Scientist: The target is a glutathione transferase from rosids: MAVLELWKEVEAHQFDSPSSKIAWEAFYKPFFGMVTDSAAVEENEGKLAKVLDVYEARLTQSKYLASDCFTLADLHHLPNIQCLLATPAKKLIDSRPHVCAWVKEITARPAWSKVLAMQKQ

The starting minibinder is: MSAEEFRARTNAVFEAAGVESLADLSDATRAELESISIEVFRDKGYDMDDPNNRLYAYNLTHYAWLLR

The two are predicted to dock like this:
Amino acid sequence: MAVLELWKEVEAHQFDSPSSKIAWEAFYKPFFGMVTDSAAVEENEGKLAKVLDVYEARLTQSKYLASDCFTLADLHHLPNIQCLLATPAKKLIDSRPHVCAWVKEITARPAWSKVLAMQKQ
Amino acid sequence: MSAEEFRARTNAVFEAAGVESLADLSDATRAELESISIEVFRDKGYDMDDPNNRLYAYNLTHYAWLLR
Repeated sequence: MAVLELWKEVEAHQFDSPSSKIAWEAFYKPFFGMVTDSAAVEENEGKLAKVLDVYEARLTQSKYLASDCFTLADLHHLPNIQCLLATPAKKLIDSRPHVCAWVKEITARPAWSKVLAMQKQ
Repeated sequence: MSAEEFRARTNAVFEAAGVESLADLSDATRAELESISIEVFRDKGYDMDDPNNRLYAYNLTHYAWLLR
């Protein structure tokens, strides 16, 4: 219980902000024909790299963030991770072996798990 | 659909709902917003039966609130 709530809070308060800013600037803006703010992307890649360093260390000790099993703490990452993989920020995931393996694992889950992610609060 | 049109349509939905927080939106209002976001991607030729593409639309709905 406490470990699950901790990692849900890490997603909500640490992962979400930098990943959202990168997704907006590097995925959605180009989609709408708008110009990426490169400085904002660089700043938030720096913040995201620090978050992913914490994840990399955790994932050497656990298959999923909160548990040996997939939980809501992993699920809540899917919307922004899907966008990040379509941007140059993918390098931040690819350079971290345990984060990379975790991302591959959670994005390969059946379509119903992805539908549940869309109901994130 | 342009960014300006998207923002105008989603803002009209937010104004009609009259809520102070995204958490207060009804399921019907959320479905309306998601439908607008799906239309953005469908107009560009995306297959919106693909759950990966649905995640893009879901995320876009959250950004609409932040940018309102």

Colleague: None of these binders has been made or tested, so all structures and binding effects are predictions.

Scientist: Take P51->W + Y56->W + L67->V, in the binder's third helix. P51 touches target A111 and K114, Y56 meets target F27, Y28, Q82 and C83, and L67 rests on target W24. Does this undermine what the starting design does well?

Colleague: Yes, predicted binding weakens, so the start remains the baseline. W51 also reaches target V115 and M118, W56 adds a hydrogen bond to the target's Q82 backbone, and V67 keeps its partner. Binder R54 loses M118, but the contacts don't clearly explain the decline.

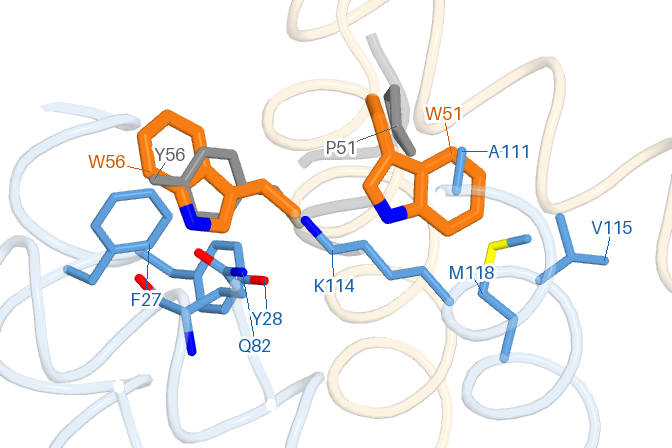
Y56->W and P51->W, with old side chains gray, new ones orange, and target residues including F27, Q82 and M118 blue. The close-ups each come from a single predicted structure, whose polar contacts are dashed; a bond that most other predictions lack is treated as absent in the text.

Scientist: Binder N59, midway along that helix, lies against target Y28, P79 and C83 and hydrogen-bonds to N80 and the P79 backbone. What is the net effect of N59->D?

Colleague: A large net loss in predicted binding. D59 touches only target Y28, hydrogen-bonding to it, and binder Y63 loses its bond to target N80. Aspartate cannot donate to a backbone carbonyl as asparagine can, and burying its charge is probably costly.

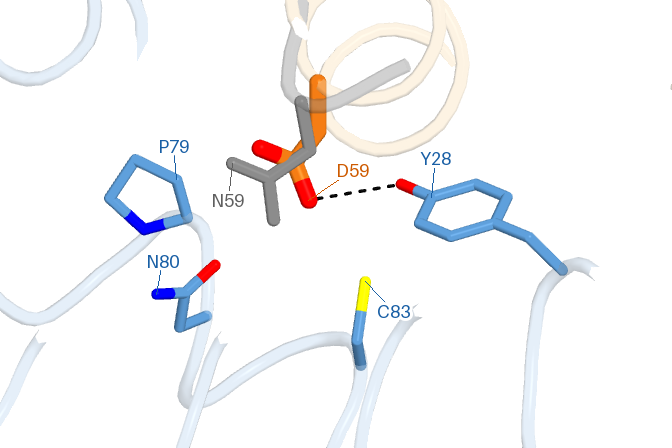
N59->D beside target Y28, P79, N80 and C83.

Scientist: Binder Y58 touches target P79 and M118 and hydrogen-bonds to the M118 and K120 backbones. Binder L60 meets target Y28 and F32. Sort Y58->I + L60->W: stronger binder, weaker binder, or no change?

Colleague: Much weaker, by prediction. No reliable bound arrangement emerges. Tryptophan may crowd the target's aromatic rings, but either mutation could be responsible.

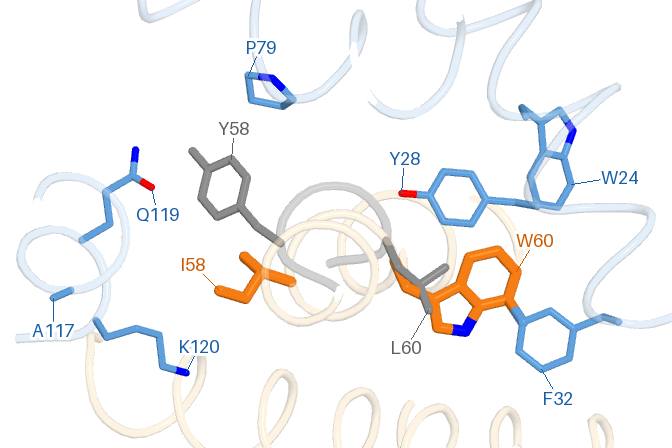
Y58->I and L60->W among target residues including Y28, F32, P79 and K120.

Scientist: Binder L55 sits against target L78, P79, Q82 and K114. Does L55->H + N59->D + L60->F, which also replaces neighbours of target Y28, undermine the baseline?

Colleague: Yes, modelled binding falls sharply. The binder shifts, H55 keeps only target P79 and Q82, and F60 adds target F31. D59 again loses asparagine's hydrogen bonds, and since that mutation is damaging alone, it may account for much of this.

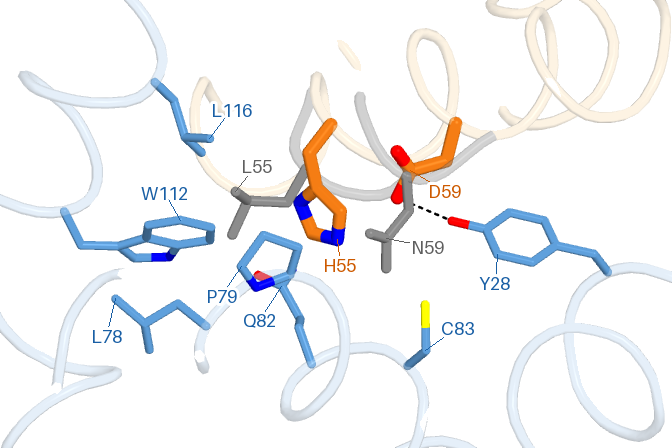
L55->H and N59->D near target Y28, L78, P79, Q82 and C83.

Scientist: What is the net effect of Y56->H + L60->M + L67->E, where the old residues cover target aromatics F27, Y28, F32 and W24?

Colleague: A large predicted loss. The binder cannot be placed with confidence, so there are no new contacts to read. Plausibly, polar histidine and charged glutamate suit this greasy surface poorly.

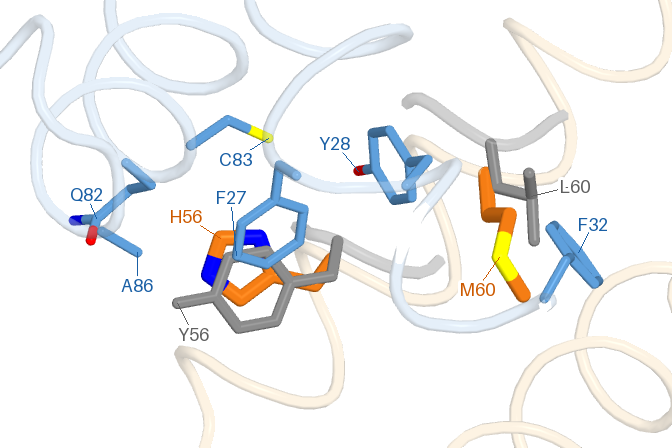
Y56->H and L60->M near target F27, Y28, F32, Q82 and C83.

Scientist: Binder Y46, in a loop, touches target F31. Binder Y63 meets target S20, W24 and Y28, hydrogen-bonding to N80 and the S20 backbone, while binder Y58 holds target P79, M118 and K120. Is Y46->F + Y58->M + Y63->L stronger, weaker or unchanged?

Colleague: About unchanged in the predictions, so the baseline stays. F46 and L63 preserve the packing, L63 without the hydrogen bonds, and M58 finds no steady partner. These tyrosine hydroxyls seem dispensable, though a new bond from binder N59 to target Y28 may compensate.

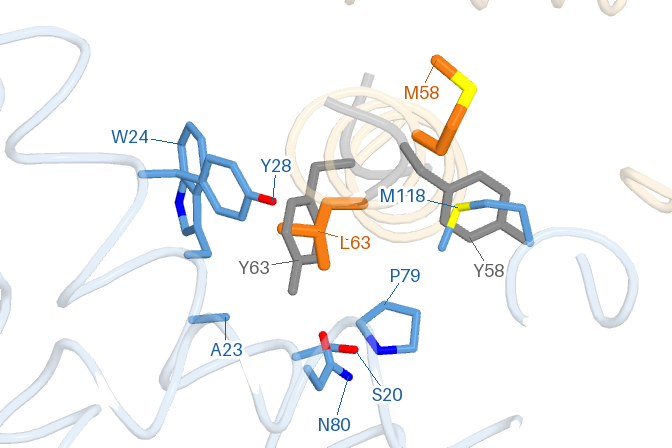
Y63->L and Y58->M near target S20, W24, Y28, P79, N80 and M118.

Scientist: V40, in the binder's second helix, touches target F31 and F32. Does V40->A undermine the baseline?

Colleague: No, it builds on it, improving predicted binding, and this variant becomes the baseline. A40 touches only target F31. A lost contact doesn't explain a gain, though the smaller side chain might let its neighbours settle better.

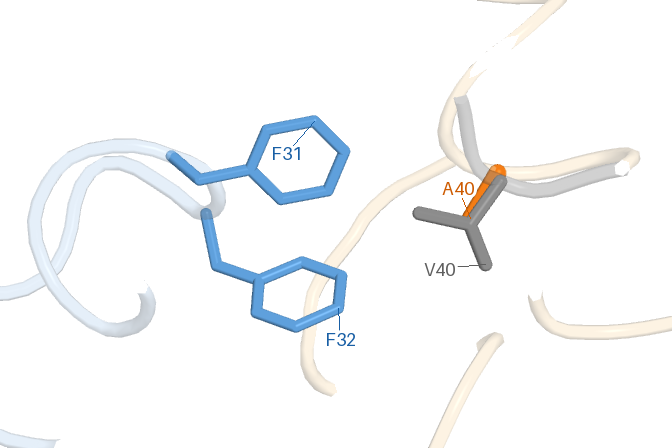
V40->A beside target F31 and F32.

Scientist: Next door, binder F41 nestles against target F27, Y28 and F31. What is the net effect of F41->Y?

Colleague: A steep loss in computed binding. Y41 retains only target F31, and binder N52 and R54 lose contacts farther away. The added hydroxyl probably fits badly in a snug, largely nonpolar spot.

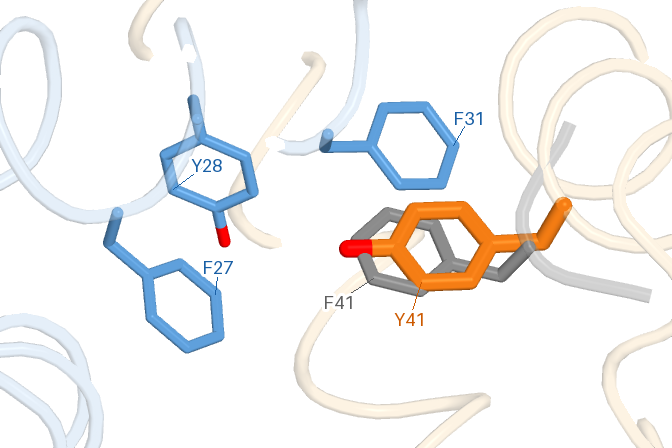
F41->Y beside target F27, Y28 and F31.

Scientist: Sort A40->V + F41->H + Y56->F as stronger, weaker or unchanged. The old residues all touch that aromatic cluster, with Y56 also on target Q82 and C83.

Colleague: Far weaker, as modelled. V40 regains target F32 and F56 keeps tyrosine's contacts, while H41 hydrogen-bonds to target Y28 but loses F27. That echoes Y41 and suggests phenylalanine fits best, although this variant also reverses the helpful alanine mutation.

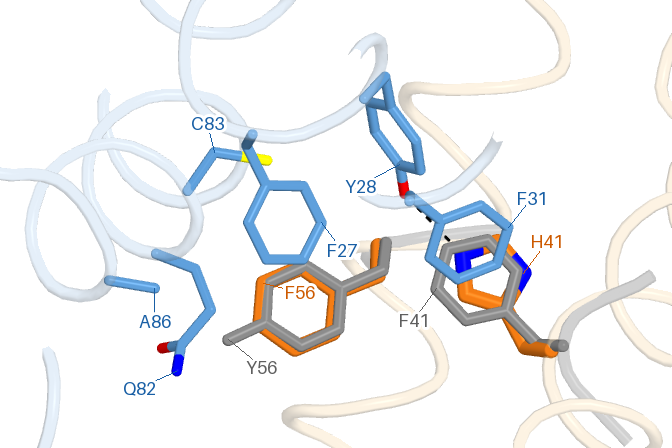
Y56->F and F41->H near target F27, Y28, F31, Q82 and C83.

Scientist: Binder R54 touches target M118, and binder Y63 still meets target S20, W24, Y28 and N80. Does R54->W + Y63->Q undermine the baseline?

Colleague: No, predicted binding improves, and both mutations are carried forward. W54 lies on target S113 and A117. Q63 keeps target W24, Y28 and the S20 backbone bond, giving up N80. Binder P51, L55 and Y58 now reach target P110, S113 and L116, respectively. The broad indole may seat well on that target helix, but neither mutation can be credited alone.

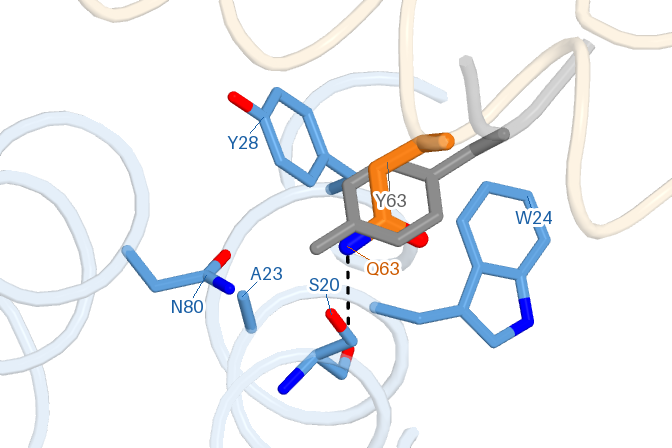
Y63->Q beside target S20, A23, W24, Y28 and N80.

Scientist: With binder Y58 now on target P79 and L116, what is the net effect of Y58->H?

Colleague: Essentially none is predicted, so tyrosine stays. H58 only grazes those residues, while binder P51 and L55 move onto target W112. Close packing at position 58 seems to matter little.

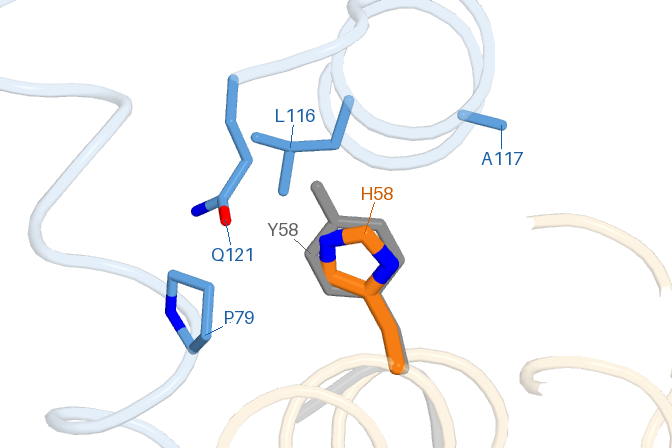
Y58->H beside target P79, L116, A117 and Q121.

Scientist: F6, in the binder's first helix, touches target F32. Binder N52 touches target Q82, and binder L55 meets target P79, Q82 and S113. Is F6->W + N52->R + L55->G stronger, weaker or unchanged?

Colleague: Roughly unchanged in computed binding, and it isn't adopted. W6 adds target W24, R52 hydrogen-bonds through its own backbone to target Q82, and G55 hardly reaches the target. The gains may offset the missing leucine.

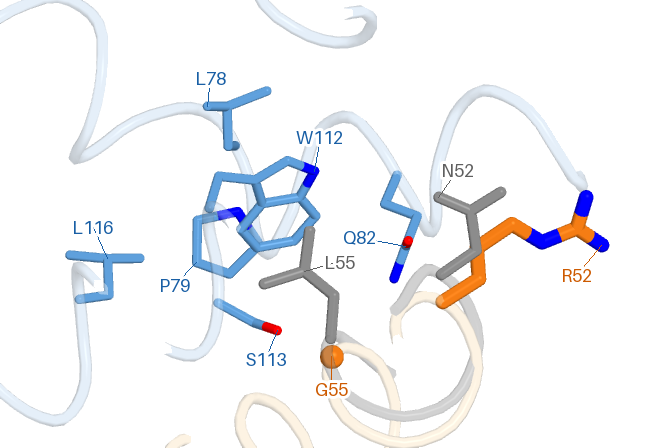
L55->G and N52->R near target P79, Q82, W112 and S113.

Scientist: Does L55->Q + Y58->V, replacing residues that share target P79, undermine the baseline?

Colleague: Yes, it is expected to bind less well. Q55 touches target Q82 and K114, V58 touches target M118, and binder F41 slips off target F27. Neither new residue holds P79, but earlier variants tolerate losing that contact at either position, so the combined loss or the wider rearrangement may be the cause.

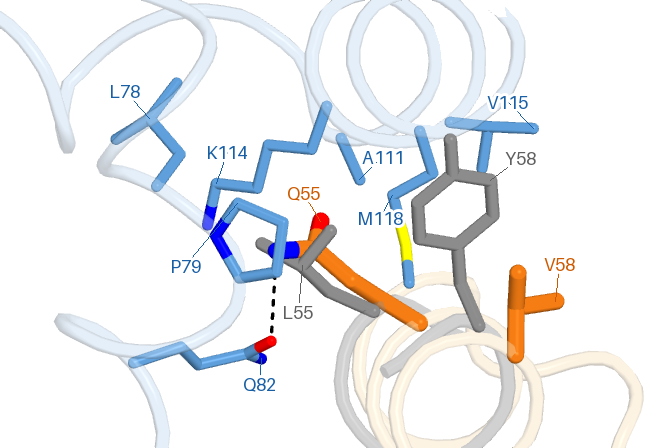
L55->Q and Y58->V near target P79, Q82, K114 and M118.

Scientist: P51, at the start of the binder's third helix, rests on target P110. What is the net effect of P51->L?

Colleague: A large loss in predicted binding. L51 merely brushes target A111 and S113, binder F41 loses target F27, and binder N52 loses target Q82. Compact, rigid proline often suits a helix's first turn, and may position this whole helix.

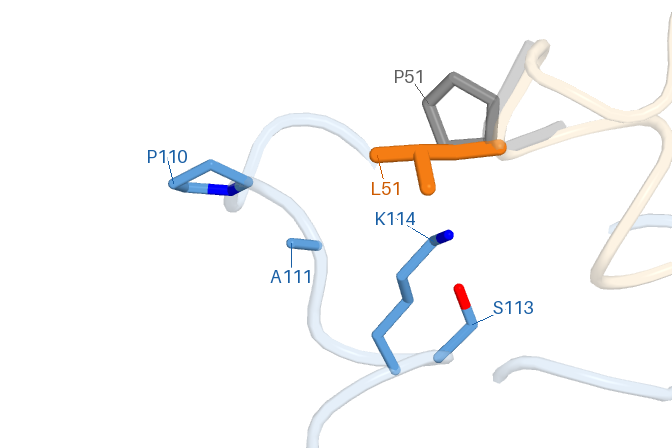
P51->L beside target P110, A111, S113 and K114.

Scientist: Binder A3 touches target F32, binder K44 lies on target F31 and hydrogen-bonds to its backbone, and binder N52 meets target Q82. Sort A3->Y + K44->R + N52->R: stronger, weaker or unchanged?

Colleague: Stronger, by prediction, making it the new baseline. Y3 spans target W24, F32 and M34. R44 keeps lysine's contacts and adds target F32, R52 stays on target Q82, and binder A40 leaves target F31. Fuller coverage of the aromatic patch is a likely reason, though the contributions aren't separable.

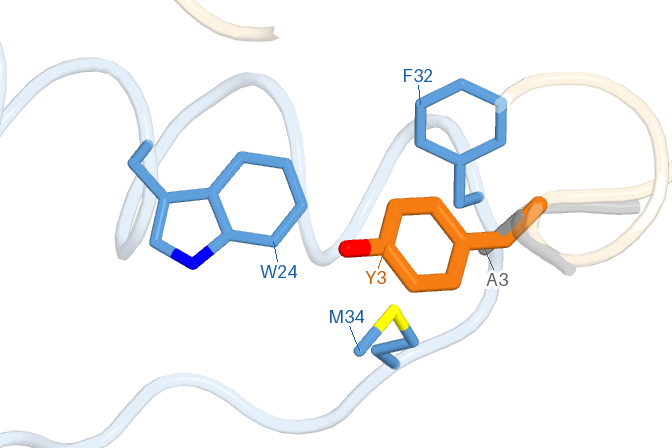
A3->Y beside target W24, F32 and M34.

Scientist: Does R44->Q + Y56->V + Q63->L undermine that baseline? R44 covers target F31 and F32, Y56 meets target F27, Y28, Q82 and C83, and Q63 holds target S20, W24 and Y28.

Colleague: Yes, modelled binding drops severely. Q44 loses target F32, and L63 loses target W24 and the S20 backbone bond. V56 keeps the same partners, but valine is smaller and less suited to helices. Thinner packing on the aromatics probably contributes.

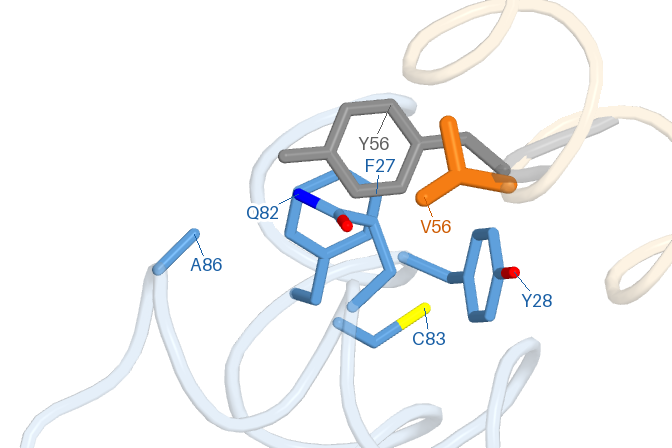
Y56->V beside target F27, Y28, Q82, C83 and A86.

Scientist: Binder Y3 covers target W24, F32 and M34, binder L67 also touches W24, and R30 in the binder's second helix skims target K120 and Q121. What is the net effect of Y3->A + R30->Q + L67->D?

Colleague: A net loss in predicted binding. A3 keeps only target F32, Q30 has no lasting contact, and D67 scarcely reaches target W24. Uncovering that tryptophan and placing a charge beside it is a plausible cause.

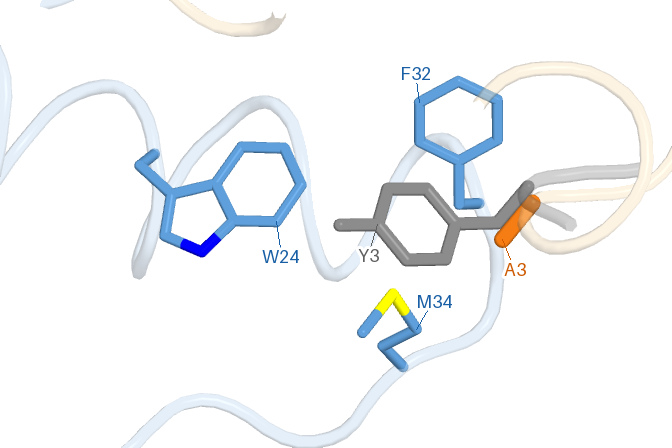
Y3->A beside target W24, F32 and M34.

Scientist: Which design is best overall?

Colleague: The one carrying A3->Y + V40->A + K44->R + N52->R + R54->W + Y63->Q. It is predicted to bind far better than the start, with a confidently modelled interface: MSYEEFRARTNAVFEAAGVESLADLSDATRAELESISIEAFRDRGYDMDDPRNWLYAYNLTHQAWLLR

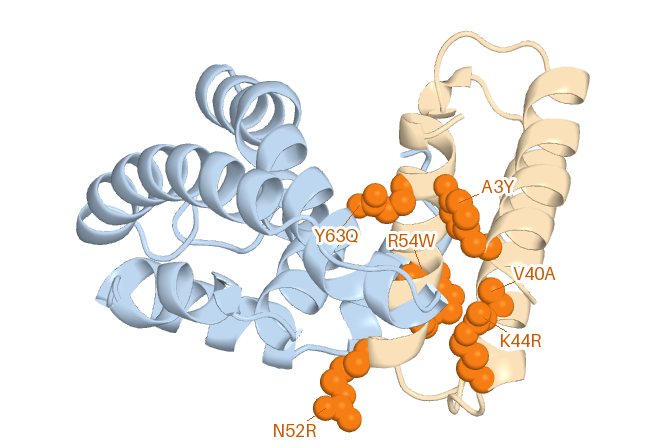
The whole final complex, with the target pale blue, the binder pale orange, and side chains that differ from the start as orange spheres.

Scientist: What does this target want from a binder?

Colleague: The predictions favor broad coverage of target W24, F27, Y28, F31 and F32. The binder supplies it through aromatic Y3, F6, F41, Y46 and Y56, nonpolar L60 and L67, and the long R44 side chain. Beside that patch, they favor a neutral amide at binder position 59, which in the best design hydrogen-bonds to target Y28 and N80.

Single mutations give the clearest support for binder F41, P51, N59 and a small residue at 40. Binder W54, on the target helix around S113 and A117, is supported only together with Q63, which bonds to the target's S20 backbone. Binder Y3, R44 and R52 are likewise supported as a group, while position 58 is fairly tolerant.

In the binder, the predictions argue against a more polar ring at 41, aspartate at 59 and a bulky replacement for P51. Every variant that changes Y56, L60 or L67 also has weaker predicted binding, including those putting an acid beside target W24, but those warnings are less certain because the mutations always come in combination.